Researcher: The target is a flavodoxin-like domain-containing protein from Candidatus Poseidoniales.

Target sequence: MIEKENQIGIYYGSQTGNAELLASDAGALATAYGFENKVAGLDEISVEEFSQNKFVIICTSTWGDGEQPDNAQEMYDMISEVSNDALSGTHFAVLGIGDTAFEMFCESAREWDSLLEQKGGLRTFERAECDVDYEDEADEWLVSTLELMKTEQEKED

Starting minibinder: MAFKRLGEMTEEERVDFFASLGGRNPRERRRIARIIAERAPEFEGVDDPAEYFRKAKRIVRELRRQQ

Predicted structure:
């Protein structure tokens, strides 16, 4: 029904800035693959903007006792209230960073991954759950994710 | 939609691509982009976005360790 914009929304939830840096890297890599894309904090966009993307990448860190980062909580709550087909036609992947020393390791990423599927999104690549030494794992995850999204874009349904 | 390889980018496009890698603020991003552009010969023959990204990120990590 609603046609999705052929672009990637790259959104981050971050307390210390590390997820923001990963989202910035994802944007640069997406540009190199030829994607129109926008990098923004989850607190800097509207539900309408979030819902218009054909592709979405979420980069998020786990806060405190498994809570969403402060800049992500409001959007998470609003997306939880949309219809269960609001993200139909959206392909997504979630990158989580955290610390295995804490019981609720990467809980924010798990919650986003589940929510996007619940709202009709199609998972492009399995969720990443990266520990404190995340940079190499996250970089390879970004490459894999964007290659898969490029393949999906080229199918031309 | 056409897939644009890094080898097909103009010099300006390559600088813009690298300007966003890993920098914590606009000045650091520009500095990183300049250093990577000065090391352009190390990227010769690298047309795969993934290989280019990996190589650039390695350089960024080297620069951060010098802090």
């Amino acid at each position: 029904m609603i046609e999705k914009e052929n672009q990637i929304g790259i959104y981050y939830g971050s307390q210390t800035g590390n997820a923001e840096l990963l989202a910035s890297d994802a944007g640069a890599l997406a540009t190199a693959y030829g994607f129109e894309n926008k990098v923004a904090g989850l607190d800097e966009i509207s539900v309408e903007e979030f819902s218009q993307n054909k592709f979405v990448i979420i980069c998020t860190s786990t806060w405190g006792d498994g809570e969403q980062p402060d800049n992500a909580q409001e959007m998470y709550d609003m997306i939880s209230e949309v219809s269960n087909d609001a993200l139909s036609g959206t392909h997504f992947a979630v990158l989580g960073i955290g610390d295995t020393a804490f019981e609720m390791f990467c809980e924010s990423a798990r919650e986003w991954d589940s929510l996007l599927e619940q709202k009709g999104g199609l998972r492009t690549f399995e969720r990443a759950e990266c520990d404190v030494d995340y940079e190499d794992e996250a970089d390879e995850w970004l490459v894999s994710t964007l290659e898969l999204m490029k393949t999906e874009q080229e199918k031309e349904d | 939609m056409a897939f644009k390889r890094l080898g097909e980018m103009t010099e300006e496009e390559r600088v813009d691509f690298f300007a966003s890698l890993g920098g914590r603020n606009p000045r650091e991003r520009r500095r990183i982009a300049r250093i990577i552009a000065e090391r352009a010969p190390e990227f010769e023959g690298v047309d795969d976005p993934a290989e280019y990204f990996r190589k650039a990120k390695r350089i960024v990590r080297e620069l951060r360790r010098q802090q």

Modeller: Every structure and outcome here is predicted, and none is measured.

Researcher: The first round makes binder swaps p.Ser20Gln, p.Arg24Pro, p.Arg30Glu and p.Asp48Ser. Ser20 grazes target Ser24 and Ala28, Arg24 rests on target Leu21, and the others lack lasting contacts. Which way does predicted binding move?

Modeller: Upward, so this becomes the baseline. Gln20 lies against target Ala28 and Pro24 against target Glu20, though binder Leu6 and Phe17 each lose some packing. Glutamine's longer reach may help, but no swap is isolated.

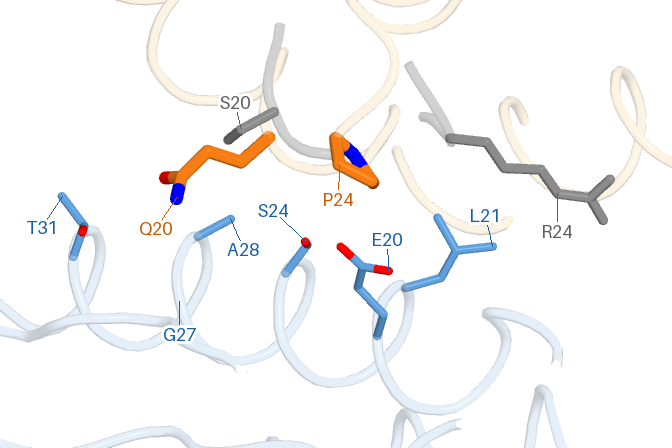
Swaps p.Arg24Pro and p.Ser20Gln near target Glu20, Leu21 and Ala28, with old side chains gray, new ones orange and target residues blue. The close-ups each come from a single predicted structure, whose polar contacts are dashed; only those that persist from model to model count as bonds in the text.

Researcher: Gly22 skims target Leu21, while Arg61 touches target Glu135 and forms salt bridges with Asp136 and Asp139. Would p.Gly22Lys with p.Arg61Met be a predicted gain or loss?

Modeller: Neither, so the baseline stays. Met61 still touches target Glu135 but loses the bridges. Lys22 pairs with that glutamate and makes a backbone hydrogen bond to target Asp25, perhaps compensating.

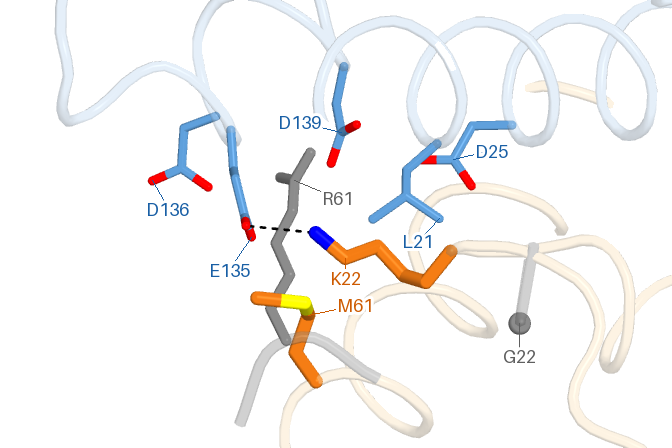
Swaps p.Arg61Met and p.Gly22Lys near target Asp25, Glu135, Asp136 and Asp139.

Researcher: Lys57, in the binder's third helix, bridges target Asp25 and Asp139. Does p.Lys57Arg improve predicted binding?

Modeller: No, it makes it worse, and is dropped. No reliable placement emerges. The charge is unchanged, so arginine's broader tip may fit poorly between those aspartates.

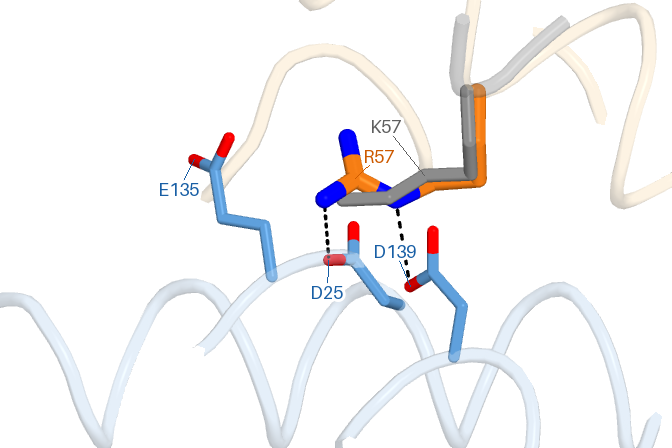
Swap p.Lys57Arg near target Asp25, Glu135 and Asp139.

Researcher: Asp16, in the binder's first helix, has no lasting contact. Is complex formation predicted to be favoured or disfavoured by p.Asp16Arg?

Modeller: Strongly favoured, making this the baseline. Arg16 lies against target Thr31 and hydrogen-bonds to it and to Asn37, including the latter's backbone. Binder Gln20 now bonds to both too. Arginine's length and hydrogen-bond donors probably let it reach partners that aspartate cannot.

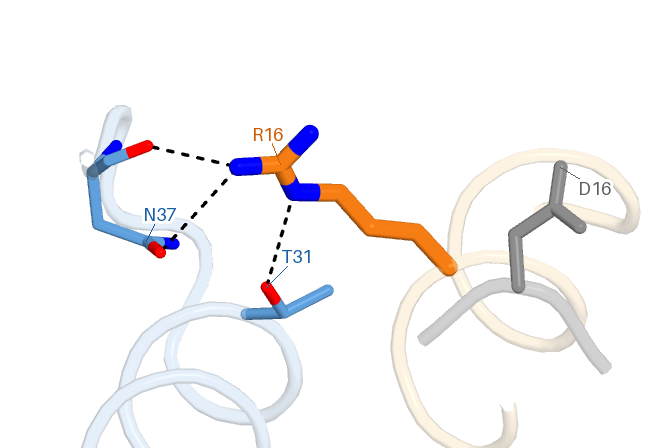
Swap p.Asp16Arg near target Thr31 and Asn37, with the old binder overlaid on the new pose.

Researcher: Next come p.Arg16His, p.Phe17Tyr, p.Arg54Lys and p.Lys57Ile. Arg16 and Lys57 hold those contacts, Phe17 covers target Ala28 and Ala32, and Arg54 pairs with target Glu140. Would the modelled grip tighten or loosen?

Modeller: Loosen greatly, so the baseline stands. The binder's position becomes uncertain. Histidine's shorter reach and isoleucine's missing charge are plausible causes, but inseparable here.

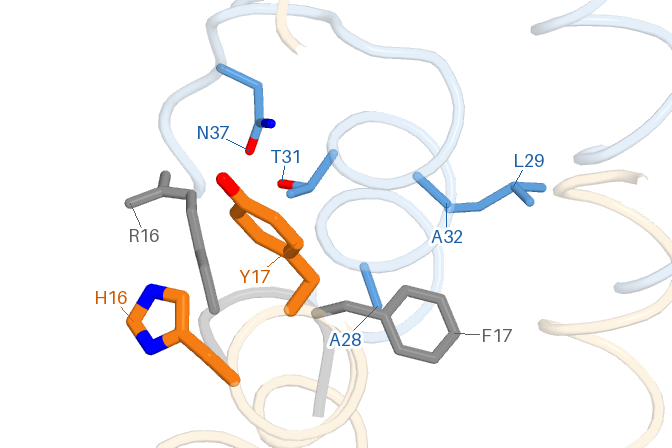
Swaps p.Phe17Tyr and p.Arg16His near target Ala28, Thr31, Ala32 and Asn37.

Researcher: Arg16 and Gln20 both bond to target Thr31 and Asn37, and Gln20 also lies over target Gly27 and Ala28. Would p.Arg16Gly with p.Gln20Met make the binder better?

Modeller: Probably not; the prediction is much worse, and both are discarded. Met20 keeps the packing, but neither replacement makes the hydrogen bonds, suggesting packing alone is insufficient here.

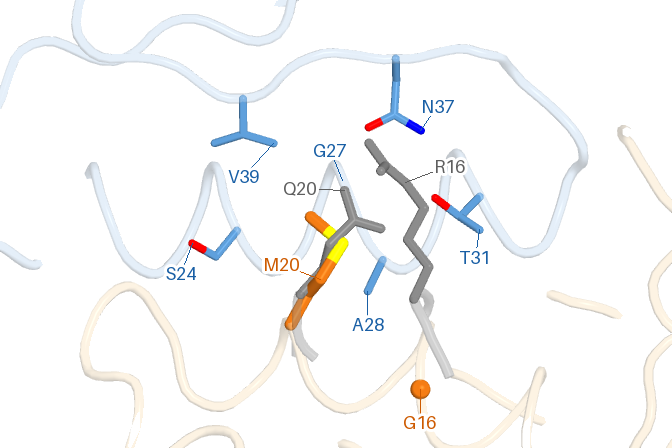
Swaps p.Gln20Met and p.Arg16Gly near target Gly27, Ala28, Thr31 and Asn37.

Researcher: Arg64, late in the binder's third helix, only brushes target Leu21. Where does p.Arg64Thr push predicted binding?

Modeller: Downward, so Arg64 stays. Thr64 holds no contact, while binder Gln20 gains a bond to target Ala28's backbone. The contacts don't explain the decline; losing positive charge near an acidic surface might.

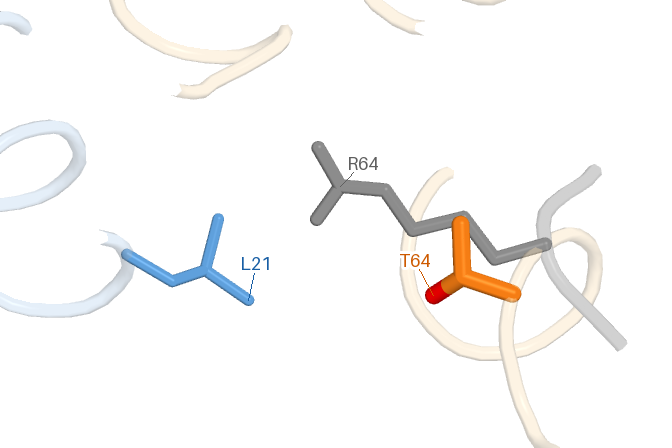
Swap p.Arg64Thr near target Leu21.

Researcher: Take p.Arg16Asp, p.Gln20Ser, p.Asn25Asp and p.Ala40Pro. Arg16 and Gln20 engage target Thr31 and Asn37, while Asn25 and Ala40 lack lasting contacts. A predicted gain or loss?

Modeller: A large loss, and none is kept. Asp16 is disengaged and Ser20 retains only packing against target Ala28. The binder shifts, taking its Pro49 off target Ala32 and Tyr33. The lost hydrogen bonds probably matter, and proline may also disturb the second helix.

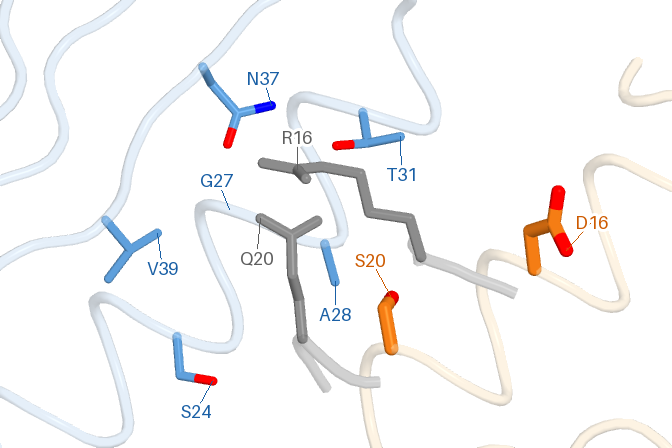
Swaps p.Gln20Ser and p.Arg16Asp near target Ala28, Thr31 and Asn37.

Researcher: Neither Ala19, in the binder's first helix, nor Arg58, in its third, keeps a target contact. Does p.Ala19Ser with p.Arg58Glu improve predicted binding?

Modeller: No, it makes it far worse, so the baseline holds. Neither replacement engages the target, and the contacts offer no explanation. Serine might weaken its helix, or glutamate might be repelled by the acidic target.

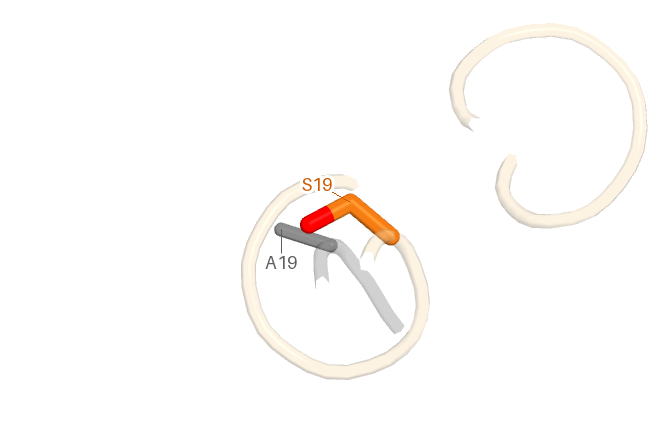
Swap p.Ala19Ser, with no target residue close enough to draw.

Researcher: Pro24, in a binder loop, rests on target Glu20, and Arg61 bridges target Glu135, Asp136 and Asp139. Do p.Pro24Trp and p.Arg61Val favour or disfavour the modelled complex?

Modeller: They strongly disfavour it and are dropped. Both positions lose contact, the binder shifts, and its Arg16 and Gln20 lose some hold on the target. Unlike the methionine round, this removes Arg61's charge without adding a lysine, which may matter, as may the altered loop.

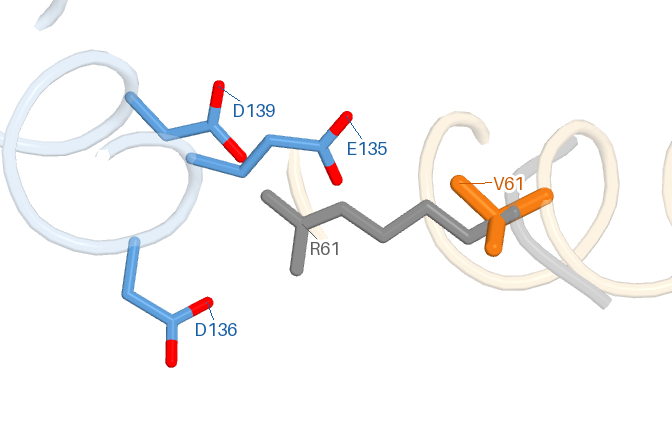
Swap p.Arg61Val near target Glu135, Asp136 and Asp139.

Researcher: Now p.Glu13Arg, p.Pro49Ala, p.Lys57Phe and p.Arg61Glu. Glu13 grazes target Thr31, Pro49 sits against target Ala32 and Tyr33, and Lys57 and Arg61 pair with the target's acidic patch. A tighter or looser predicted grip?

Modeller: Much looser, leaving the baseline in place. No dependable arrangement is found. Removing one positive charge and reversing another beside target Asp139 is a likely contributor.

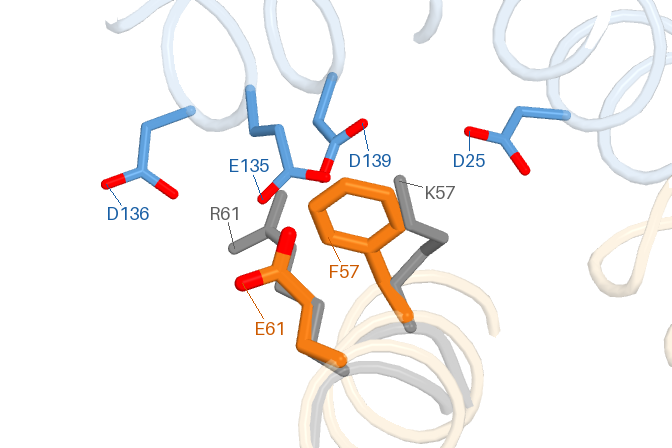
Swaps p.Lys57Phe and p.Arg61Glu near target Asp25, Glu135, Asp136 and Asp139, overlaid on the earlier pose.

Researcher: Phe3 touches target Glu154, Leu6 touches target Tyr33, and Gln20 bonds to target Thr31 and Asn37. Phe53 nestles among target Asp25, Leu29, Asp139 and Val143. Would p.Phe3His, p.Leu6Tyr, p.Gln20His and p.Phe53Tyr make the binder better?

Modeller: Probably not; it looks far worse in the prediction and is set aside. Tyr53 gains a hydrogen bond to target Asp139 but leaves Val143. The other replacements disengage, and binder Arg16 loses some contact. The new bond apparently cannot offset all that.

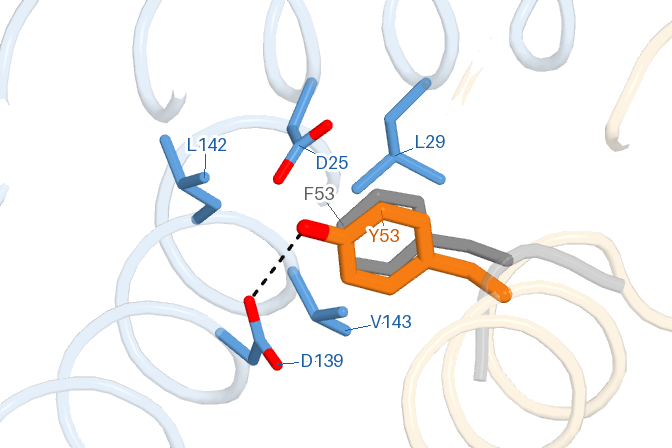
Swap p.Phe53Tyr near target Asp25, Leu29, Asp139 and Val143.

Researcher: Ala2, near the binder's start, and Ile32, in its second helix, have no lasting contacts. Which way do p.Ala2Ser and p.Ile32Val move predicted binding?

Modeller: Upward, giving a new baseline. Neither replacement engages the target. Binder Gln20 gains a bond to target Ala28's backbone, but that also appears in losing variants, so the contacts leave this unexplained.

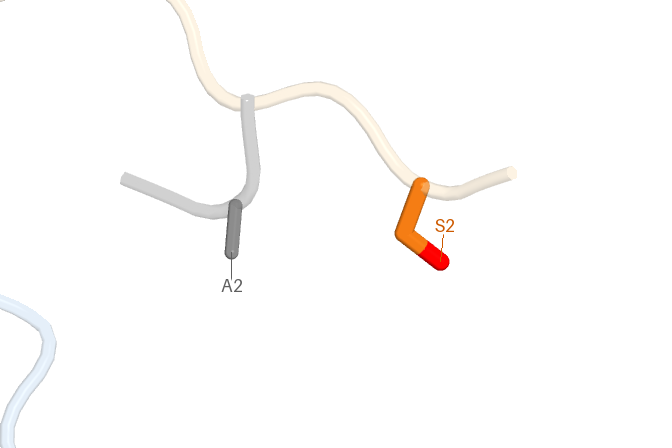
Swap p.Ala2Ser, with the old binder overlaid on the new pose and no target residue close enough to draw.

Researcher: Met9, Glu13 and Leu21 touch target Ala32, Thr31 and Ala28 respectively, and Phe53 sits by target Leu29 and Val143. Would p.Met9Tyr, p.Glu13Lys, p.Leu21Asn and p.Phe53His be a predicted gain or loss?

Modeller: A heavy loss, so none carries forward. The binder cannot be placed reliably. Asparagine and histidine may be too polar for these nonpolar contacts, though neither is tested alone.

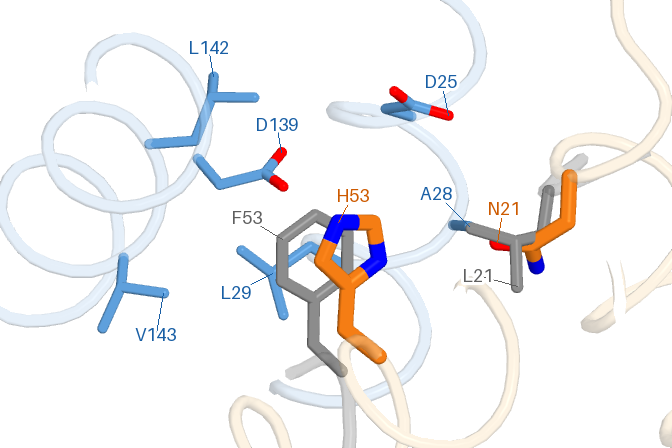
Swaps p.Phe53His and p.Leu21Asn near target Ala28, Leu29 and Val143.

Researcher: Pro49, at the start of the binder's third helix, fits against target Ala32 and Tyr33. Does p.Pro49Arg improve predicted binding?

Modeller: No, it makes it much worse, and proline stays. No trustworthy binding position emerges. Proline probably supplies a compact nonpolar fit and a rigid helix start that a long, charged side chain cannot.

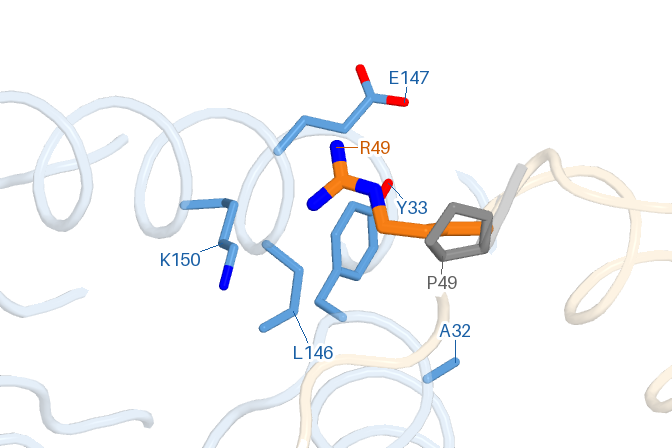
Swap p.Pro49Arg near target Ala32 and Tyr33, overlaid on the earlier pose.

Researcher: Consider p.Arg16Phe, p.Gln20Arg, p.Pro49Asp and p.Phe53Glu. Arg16 and Gln20 bond to target Thr31 and Asn37, while Pro49 and Phe53 cover target Tyr33, Leu29 and Val143. Is the predicted complex favoured or disfavoured?

Modeller: Heavily disfavoured, so the baseline remains. The docking is unresolved. Phe16 lacks side-chain hydrogen-bond donors, and the new acids would replace nonpolar packing near the target's own acids; either could contribute.

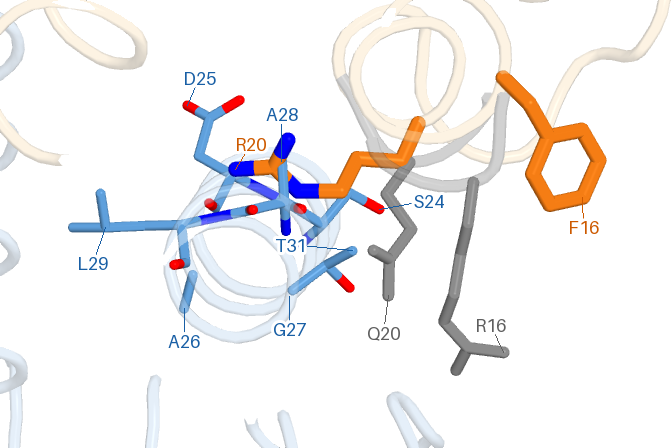
Swaps p.Gln20Arg and p.Arg16Phe near target Gly27, Ala28 and Thr31, overlaid on the earlier pose.

Researcher: Gln20 bonds to target Ala28, Thr31 and Asn37, and Pro24 touches target Glu20. Would p.Gln20Gly with p.Pro24Lys tighten or loosen the modelled grip?

Modeller: Loosen it sharply; both are dropped. Lys24 forms salt bridges with target Glu20 and Glu44 and a hydrogen bond to Tyr12. But Gly20 only skims the surface, and binder Arg16 no longer rests against target Thr31. Those losses, or added backbone flexibility, seem to outweigh the new pairings.

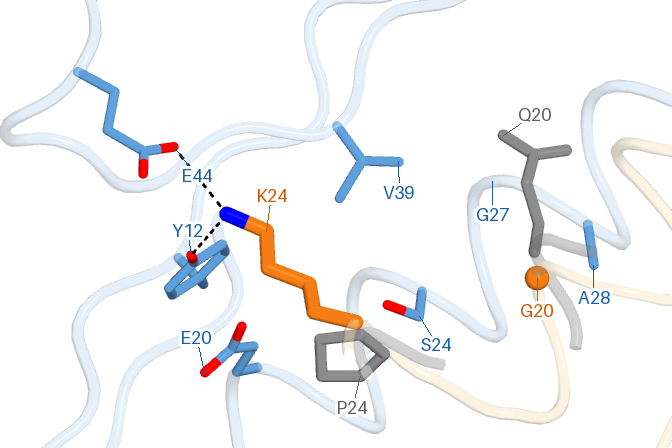
Swaps p.Gln20Gly and p.Pro24Lys near target Tyr12, Glu20, Ala28 and Glu44.

Researcher: Lys4 brushes target Thr31 through Gly34, Phe17 covers target Ala28 and Ala32, Pro49 meets target Ala32 and Tyr33, and Lys57 bridges target Asp25 and Asp139. Would p.Lys4Arg, p.Phe17Ser, p.Pro49Ala and p.Lys57Leu make the binder better?

Modeller: Probably not; it is predicted to be far worse and isn't kept. Arg4 disengages and the other replacements make only glancing contact. Binder Arg64 gains a bridge to target Asp25, but binder Arg54 loses its own to target Glu140. Reduced packing and charge pairing probably both count.

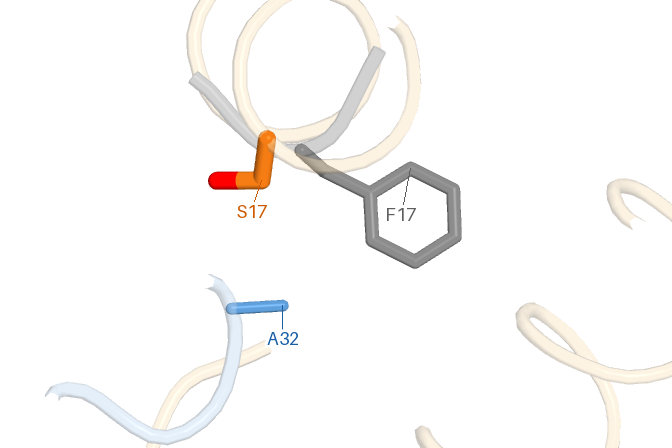
Swap p.Phe17Ser near target Ala32, with the old binder overlaid on the new pose.

Researcher: Which design is best overall?

Modeller: The one carrying p.Ala2Ser, p.Asp16Arg, p.Ser20Gln, p.Arg24Pro, p.Arg30Glu, p.Ile32Val and p.Asp48Ser. It is predicted to bind far better than the start, with a confidently modelled interface.

Final sequence: MSFKRLGEMTEEERVRFFAQLGGPNPRERERVARIIAERAPEFEGVDSPAEYFRKAKRIVRELRRQQ

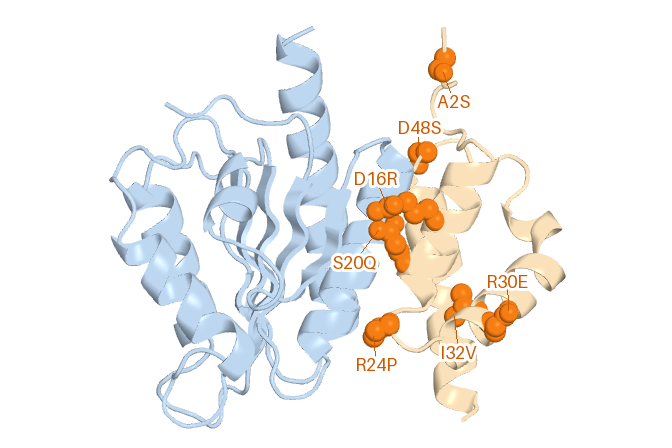
The final complex, with the target pale blue, the binder pale orange and side chains that differ from the start as orange spheres.

Researcher: What does this target want from a binder?

Modeller: The predictions favour long hydrogen-bonding side chains, Arg16 and Gln20, reaching target Thr31 and Asn37. They favour nonpolar packing from binder Phe17 and Leu21 around target Ala28, Pro49 against target Ala32 and Tyr33, and Phe53 against target Leu29 and Val143. The target's acidic patch suits positive charge: binder Lys57 for Asp25 and Asp139, Arg54 for Glu140, and Arg61 for Glu135, Asp136 and Asp139.

Single swaps support Arg16, Pro49, Lys57 and Arg64 most directly; the rest relies on contacts and combined swaps. The predictions argue against shortening binder positions 16 and 20, making the nonpolar contacts polar, adding acids to the third helix, or treating arginine as interchangeable with lysine at binder position 57.